The binder covered a largely helical face of chorismate mutase, where greasy side chains sit among arginines and a short loop leads into the first contacted helix. In bacteria this enzyme converts chorismate to prephenate. Every structure and binding effect described here was computed; none was measured.

Target, chorismate mutase from Bacteria: MNGGRGAGAGERPRPDPPGATDGGVTELRERIGAVDREILDAVARRLELARRIGARKRDAASATLDPEREAAVIRRAVETGRELGLPAEAVRELFWTLVGLCRSAQLDSG

Starting binder, a 63-residue minibinder: SREERKAELLRQYIEIFPKYVDVWFQIDDKEGKDPEALKRLKKEADEYGAQLNYISAELAKLQ

A model of the two together, with the target as the first chain:
């Protein structure tokens, strides 16, 4: 703890409050940044699971890619997105990219 | 080379996969509405699915 008075060198001009002239947009953008981190954390976890799945399939000498499952994932995502009020086309595009990223991870041997 | 074959197979997979997904969305739209369209669409899904499964098997041979 610091009643650290160095940070309390209050002689510095006070910055303008965030969002005072922009209706709170600056603060909302900061909150979006936090959400972006949560999204990226989830993507990273999904990618790690895809790598583990790929490794298991190589150990079993079975085909790594499963297009029916990939399509089912995208269809399910669109349905879940609908329940959350998300546009179907946007969710399809998002999961299209996500599934492709994970497909590459399943195929990597390292 | 092996790497070139893998890249070509992946290119084909990525070209075909959106068509496969689109057919499944059309099937979902037609469920319970148009039996003739469903029959035709399910045949298309089978054809794209077979192509994708073939490519997947070829990729597995290059692992």
């Amino acid at each position: 703890m610091n009643g650290g008075r160095g940070a309390g060198a209050g002689e510095r001009p006070r910055p303008d409050p965030p969002g005072a002239t922009d209706g709170g947009v600056t603060e909302l953008r900061e909150r979006i940044g936090a959400v972006d981190r949560e999204i990226l954390d989830a993507v990273a976890r999904r990618l790690e699971l895809a790598r583990r799945i790929g490794a298991r399939k190589r150990d079993a000498a079975s085909a790594t890619l499963d297009p029916e499952r990939e399509a089912a994932v995208i269809r399910r995502a669109v349905e879940t997105g609908r329940e959350l009020g998300l546009p179907a086309e946007a969710v399809r595009e998002l999961f299209w990219t996500l599934v492709g990223l994970c497909r590459s991870a399943q195929l990597d041997s390292g | 080379s092996r790497e070139e074959r893998k890249a070509e197979l992946l290119r084909q997979y990525i070209e075909i996969f959106p068509k496969y997904v689109d057919v499944w969305f059309q099937i979902d739209d037609k469920e319970g509405k148009d039996p003739e369209a469903l029959k035709r669409l399910k045949k298309e899904a089978d054809e794209y699915g077979a192509q994708l499964n073939y490519i997947s098997a070829e990729l597995a041979k290059l692992q």

Two binder helices made the modelled contacts. On helix 1, F17, V21 and F25 lay along the target's A71, I74 and V78, with W96 close to F17, P18 and V21. Y13 and Y20 sat near the target's P67, while L10 reached L107. Binder acids D22 and D28 formed salt bridges with target R92 and R75, and W24 also rested against R75. On helix 2, L52 touched P67, and S56 hydrogen-bonded to the backbone of L65 in the target's loop. This design was the first parent.

## Mutant 1: F17->W

F17, on binder helix 1, touched the target's E70, A71, I74 and W96. The mutation exchanged one aromatic side chain for a larger one. The mutant was predicted to be a weaker binder than the parent, which was kept. W17 still met E70, I74 and W96 and added P67, V99 and R103, but it lost A71, and the neighboring V21 lost I74. The larger ring probably fitted less well, despite its wider reach.

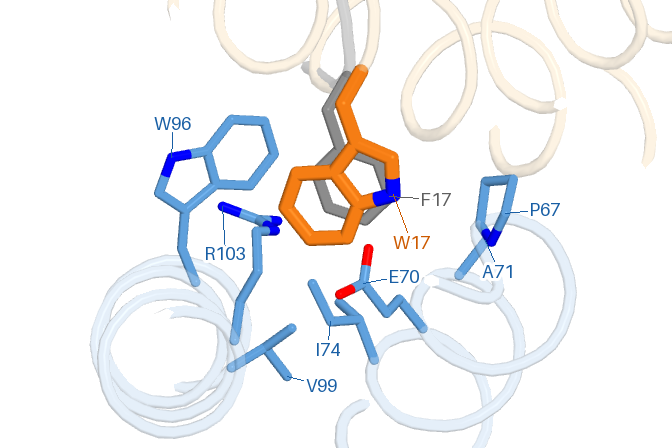
Close-up of F17->W, with the old side chain in gray, the new one in orange and target residues including I74, W96 and R103 in blue. Throughout, dashed lines are the polar contacts of just the one model drawn; the description keeps to bonds found in a majority of the models.

## Mutant 2: P18->I and F25->Y

Both mutations fell on helix 1. P18 touched W96 of the target; F25 lay against I74, R75, V78 and R92. The double mutant underperformed the parent in silico and was dropped. Neither new side chain was placed reliably in the model, so the contacts could not explain the loss or divide it between the two positions.

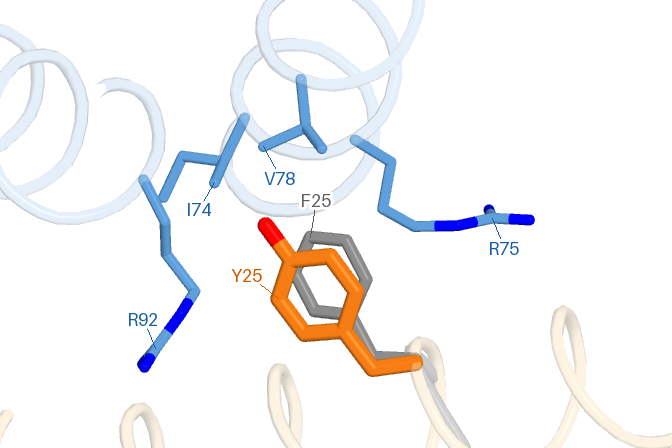
Close-up of F25->Y beside target residues I74, R75, V78 and R92.

## Mutant 3: F17->V and D28->Y

Here F17 was shortened to valine while D28, which held a salt bridge to the target's R75, became tyrosine. The pair was predicted to destabilize the complex strongly, and the parent stayed in place. The model gave no dependable position for either new residue. Replacing D28 removed a negative charge facing an arginine, a likely cost, but the share due to F17->V remained unknown.

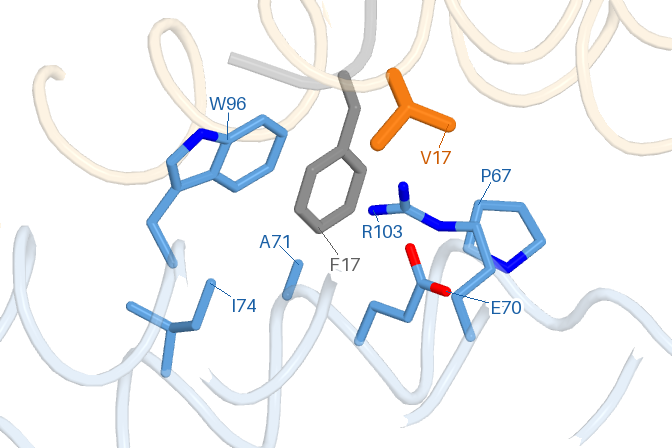
Close-up of F17->V near target residues P67, E70, A71, I74, W96 and R103.

## Mutant 4: Y20->I

Y20 sat midway along helix 1, against the target's P67, E68 and A71. Isoleucine kept the position hydrophobic but removed the aromatic ring and its hydroxyl. The mutant was expected to be a much weaker binder, and the parent was retained. I20 had no trustworthy placement; the likeliest reason for the drop was the loss of the broad tyrosine side chain.

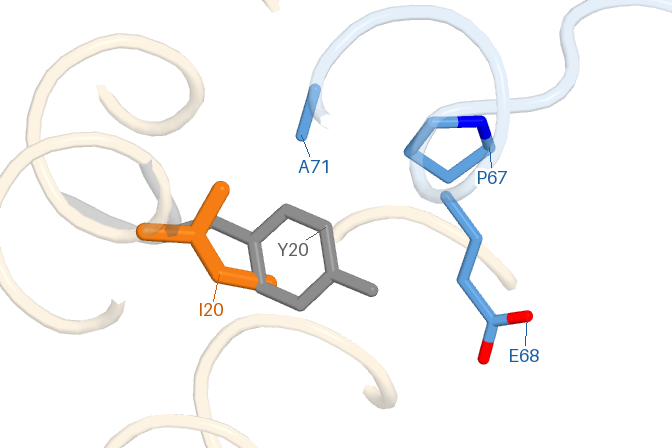
Close-up of Y20->I with target residues P67, E68 and A71.

## Mutant 5: F25->G

This mutation stripped the side chain from F25, which had covered the target's I74, R75, V78 and R92. The mutant was predicted to destabilize the complex, so the parent was unchanged. G25 held no lasting contact with the target, and V21 lost A71. N53 on helix 2 gained P67, evidently without making up the difference. Losing so much hydrophobic surface offered a simple explanation.

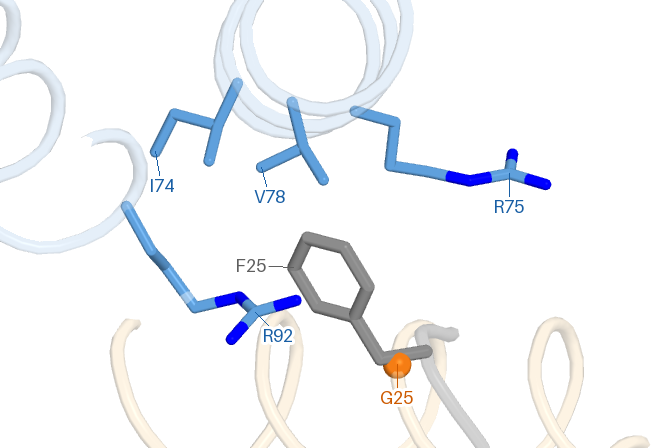
Close-up of F25->G at target residues I74, R75, V78 and R92.

## Mutant 6: Y13->E and P18->L

Y13 touched the target's L65, P67, E70 and R103 and hydrogen-bonded to E70; P18 met W96. The two mutations were made together. The mutant underperformed by a wide margin in silico and was not carried forward. Both replacements were poorly defined in the model. Glutamate would bring a negative charge toward the target's E70, a plausible source of repulsion, though the effect of P18->L could not be separated out.

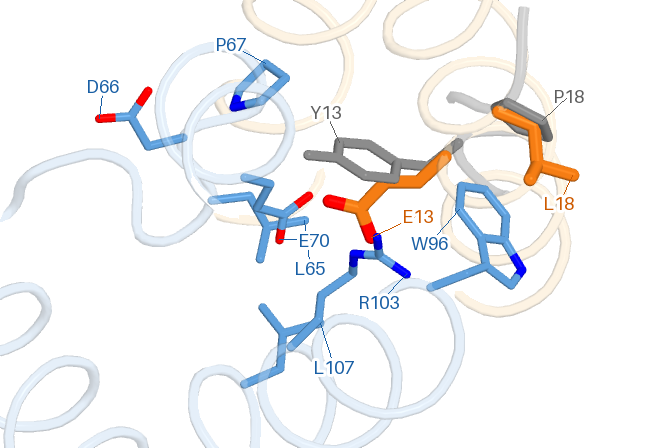
Close-up of Y13->E and P18->L, the mutant laid onto the parent's pose, with target residues including E70, W96 and R103.

## Mutant 7: F25->Y

F25 was again changed to tyrosine, this time with P18 left alone. The old phenylalanine touched the target's I74, R75, V78 and R92. The single mutant was predicted to be a weaker binder, and the parent remained. Y25 was not confidently positioned. The added hydroxyl may have suited this partly greasy site poorly. Since F25->Y was unfavorable by itself, the earlier double mutant said little about P18->I.

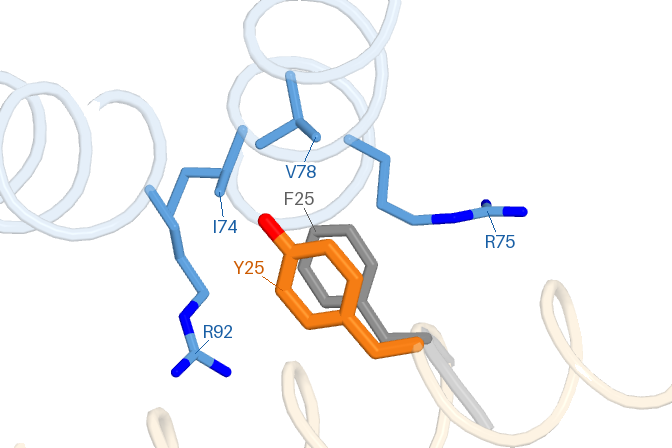
Close-up of F25->Y, made as a single mutation, with target residues I74, R75, V78 and R92.

## Mutant 8: D28->N and S56->A

D28 formed a salt bridge with the target's R75, and S56, on helix 2, hydrogen-bonded to the backbone of L65 while also touching that residue. Both polar groups were altered at once. The mutant was predicted to destabilize the complex, leaving the parent as it was. N28 made only marginal contact with R75, while A56 still touched L65 but could not make the side-chain hydrogen bond. Either loss might have contributed.

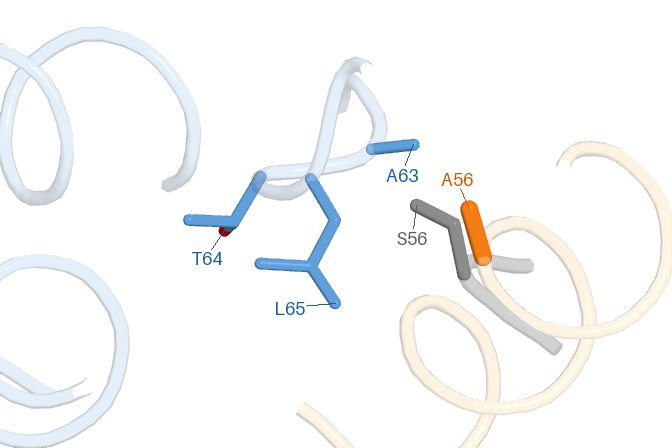
Close-up of S56->A near target residues A63, T64 and L65.

## Mutant 9: L52->Y

L52 was a helix 2 residue resting on the target's P67. The mutation put a bulkier, aromatic side chain there. In silico the mutant fell far short of the parent, which was kept. Y52 had no well-supported pose. Its size was probably the difficulty, although the uncertain model could not show where any crowding arose.

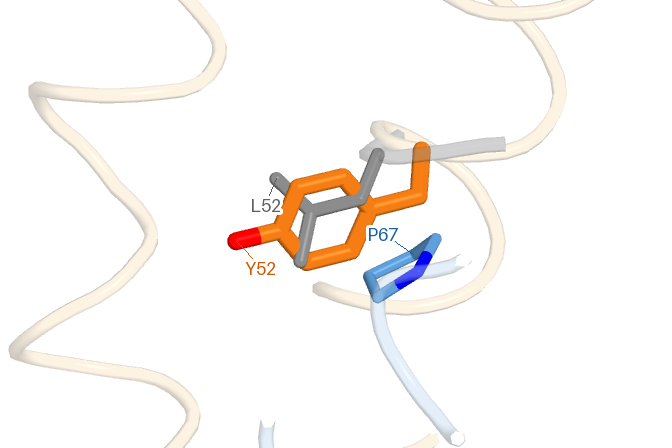
Close-up of L52->Y beside target residue P67.

## Mutant 10: W24->R

W24, on helix 1, lay against the target's R75. The mutation replaced this neutral aromatic with a positively charged side chain. The mutant was expected to be a weaker binder and was set aside. R24 still touched R75, but it brought two positive charges close together, so repulsion was the likely penalty.

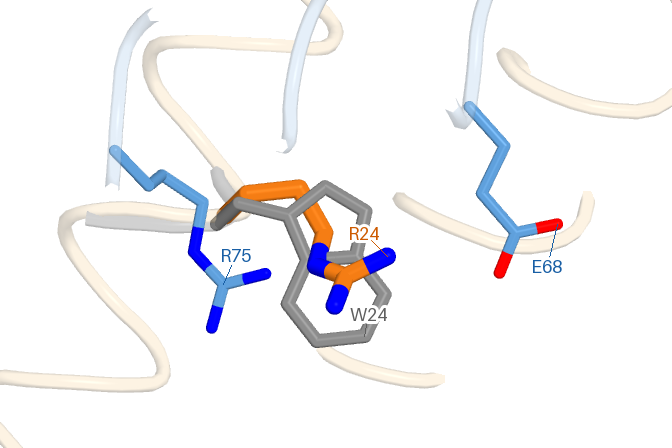
Close-up of W24->R with target residues E68 and R75.

## Mutant 11: F17->I

The mutation placed a branched aliphatic residue at position 17, where phenylalanine touched the target's E70, A71, I74 and W96. This mutant outperformed the parent in silico and became the new parent. I17 touched P67 and W96, a shorter set of neighbors than before. The contacts therefore did not explain the gain; a compact hydrophobic side chain may simply have fitted better than the aromatic rings.

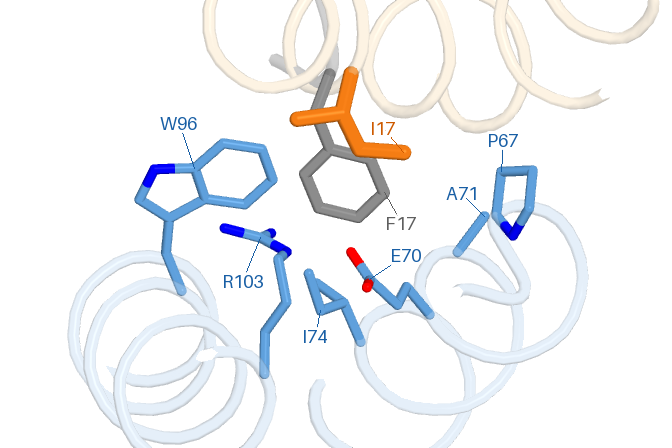
Close-up of F17->I among target residues P67, E70, A71, I74, W96 and R103.

## Mutant 12: F25->L

With I17 in place, F25 was changed to leucine. The phenylalanine had touched the target's I74, R75, V78 and R92. The mutation was predicted to stabilize the complex, and the mutant took over as parent. L25 kept R75, V78 and R92 but gave up I74. Leucine retained hydrophobic cover that glycine lacked, without tyrosine's hydroxyl, which may be why it suited the site.

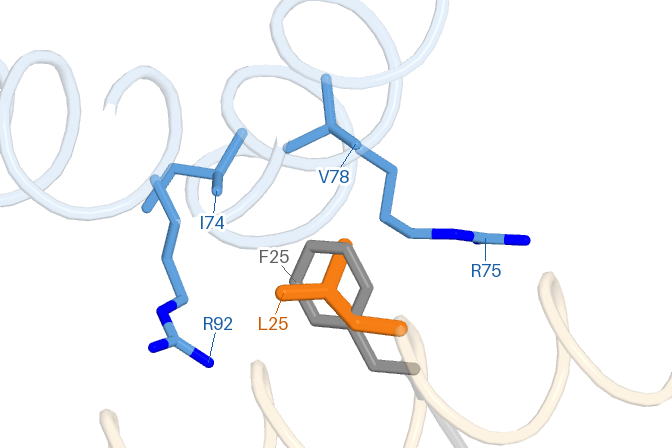
Close-up of F25->L with target residues I74, R75, V78 and R92.

## Mutant 13: I17->R

I17 touched the target's P67 and W96. Arginine would replace that greasy contact with a long, charged side chain. The mutant was predicted to bind far more weakly than the parent, which did not change. R17 could not be placed with confidence. A positive charge in a mainly hydrophobic setting, with the target's R103 nearby, was a reasonable suspect.

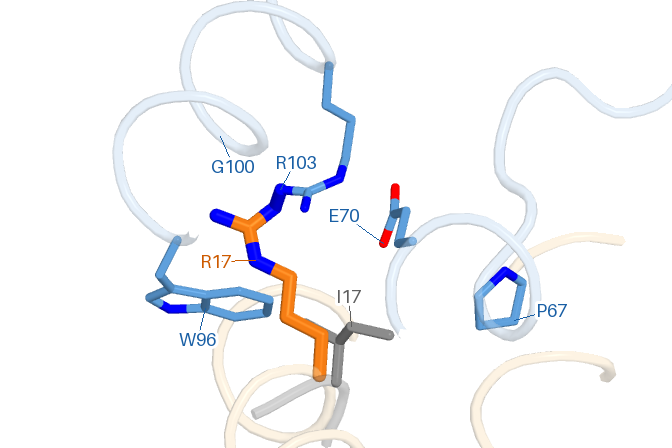
Close-up of I17->R near target residues P67, E70, W96, G100 and R103.

## Mutant 14: L52->M

This mutation exchanged L52, which touched the target's P67, for another hydrophobic residue with a more flexible side chain. Large destabilization was predicted, and the parent was retained. M52 still met P67, while Y20 on helix 1 lost E68. That modest rearrangement did not fully account for the size of the drop.

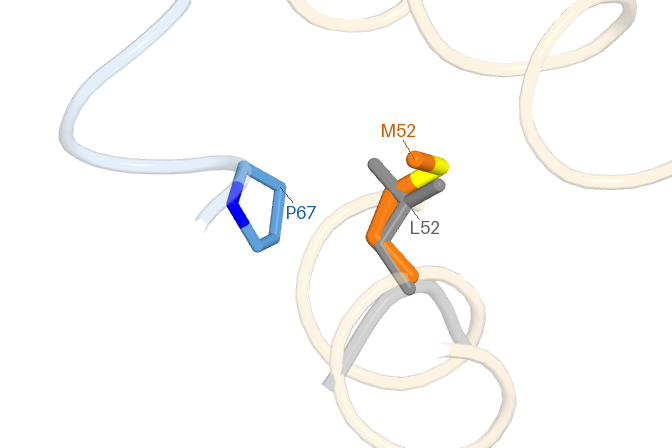
Close-up of L52->M at target residue P67.

## Mutant 15: D22->T and S56->T

D22 held a salt bridge with the target's R92, and S56 made its hydrogen bond to the backbone of L65. Both became threonine. The mutant underperformed in silico, so the parent stood. T22 had no stable target contact; T56 touched L65 and P67, but the hydrogen bond was gone. Loss of the acid's charge opposite R92 probably hurt, with the contribution of position 56 unresolved.

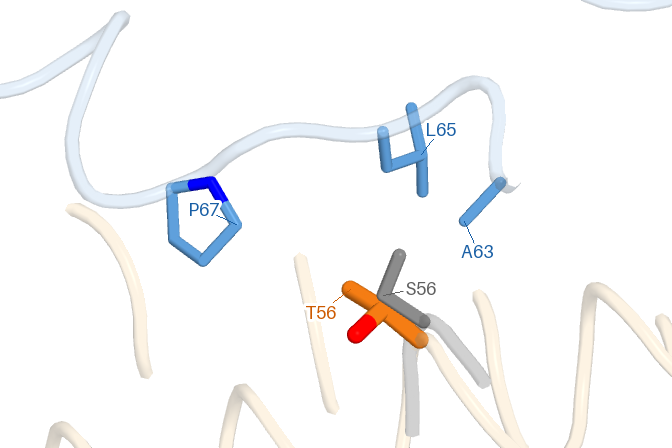
Close-up of S56->T with target residues A63, L65 and P67.

## Mutant 16: P18->G and G49->L

P18 touched the target's W96, whereas G49, on helix 2, had no steady target contact. One mutation removed a side chain and the other added one. Together they were predicted to stabilize the complex, and this mutant became the parent. G18 made only slight contact with R92 and W96. L49 reached P67 and E68, and I14 gained W96, while Y20 lost P67 and S56 lost its nonpolar contact with L65. The new hydrophobic contact from L49 may have helped, but the pair was never split.

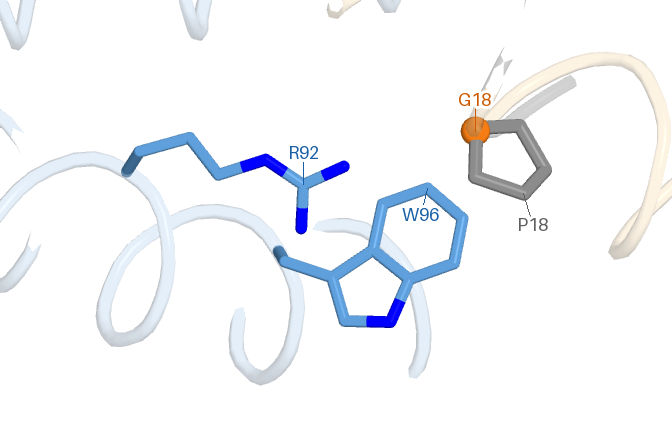
Close-up of P18->G beside target residues R92 and W96.

## Mutant 17: Y13->R

Y13 touched the target's L65, P67, E70 and R103 and hydrogen-bonded to E70. The mutation substituted a positive charge for its aromatic ring. The mutant was expected to be a much weaker binder, and the parent was kept. R13 lacked a reliable pose. Possible attraction to E70 evidently did not compensate; losing the ring and placing a positive charge near R103 were likely drawbacks.

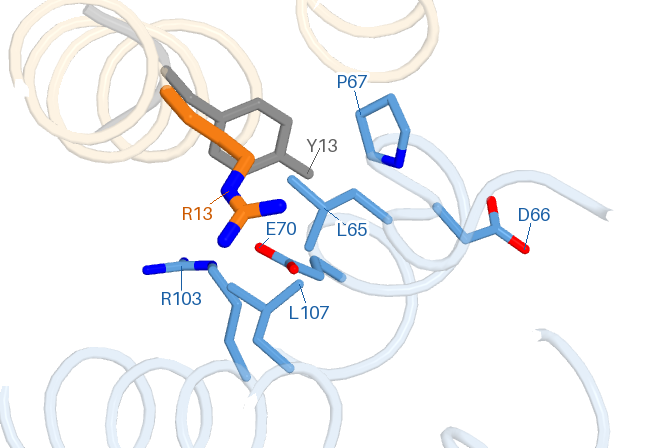
Close-up of Y13->R, the mutant laid onto the parent's pose, with target residues including L65, E70 and R103.

## Mutant 18: L10->Y and L49->F

L10 touched the target's L107, and L49 touched P67 and E68. Both leucines were replaced by aromatic residues. The double mutant was predicted to destabilize the complex and did not replace the parent. Y10 kept L107 and added R103, and F49 kept both its neighbors. Elsewhere, Y13 lost P67 and E70, and S56 lost its hydrogen bond to L65. The added bulk may have disturbed these established contacts, though neither mutation could be blamed alone.

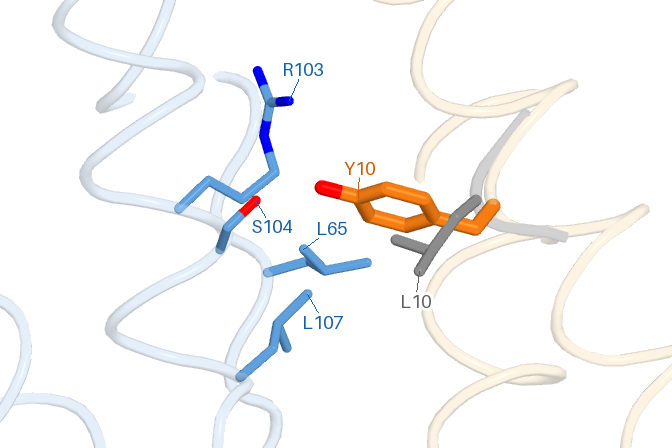
Close-up of L10->Y with target residues L65, R103, S104 and L107.

## The final design

The best design overall was the mutant carrying F17->I, F25->L, P18->G and G49->L. It was predicted to be a far stronger binder than the starting design, with a confidently modelled interface.

Final binder: SREERKAELLRQYIEIIGKYVDVWLQIDDKEGKDPEALKRLKKEADEYLAQLNYISAELAKLQ

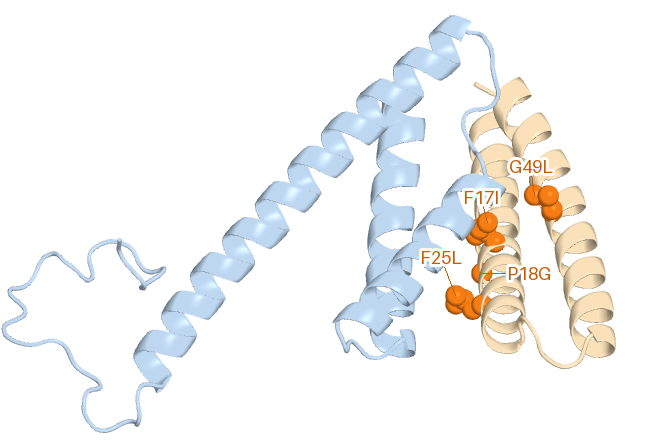
The whole final complex, with the target in pale blue, the binder in pale orange and the side chains that differ from the start as orange spheres.

## What this target wants

The predictions favor a compact aliphatic core on helix 1. Isoleucine at 17 and leucine at 25 outperformed the phenylalanines they replaced, while tryptophan or arginine at 17, and tyrosine or glycine at 25, were unfavorable. Tyrosine belongs at 13 and 20: arginine at 13 and isoleucine at 20 were each strongly unfavorable alone.

On helix 2, leucine at 52 should stay, since even methionine was costly. Leucine at 49 looks useful beside the target's P67 and E68, but its benefit arrived together with glycine at 18, so neither deserves sole credit.

The target's arginines favor acids at 22 and 28, facing R92 and R75, and W24->R warns against adding positive charge near R75. Serine at 56 is worth keeping for its hydrogen bond to the loop. The support for 22, 28 and 56 comes only from paired mutations, so it is suggestive. Leucine at 10 is likewise a cautious choice, because its replacement was never tested alone.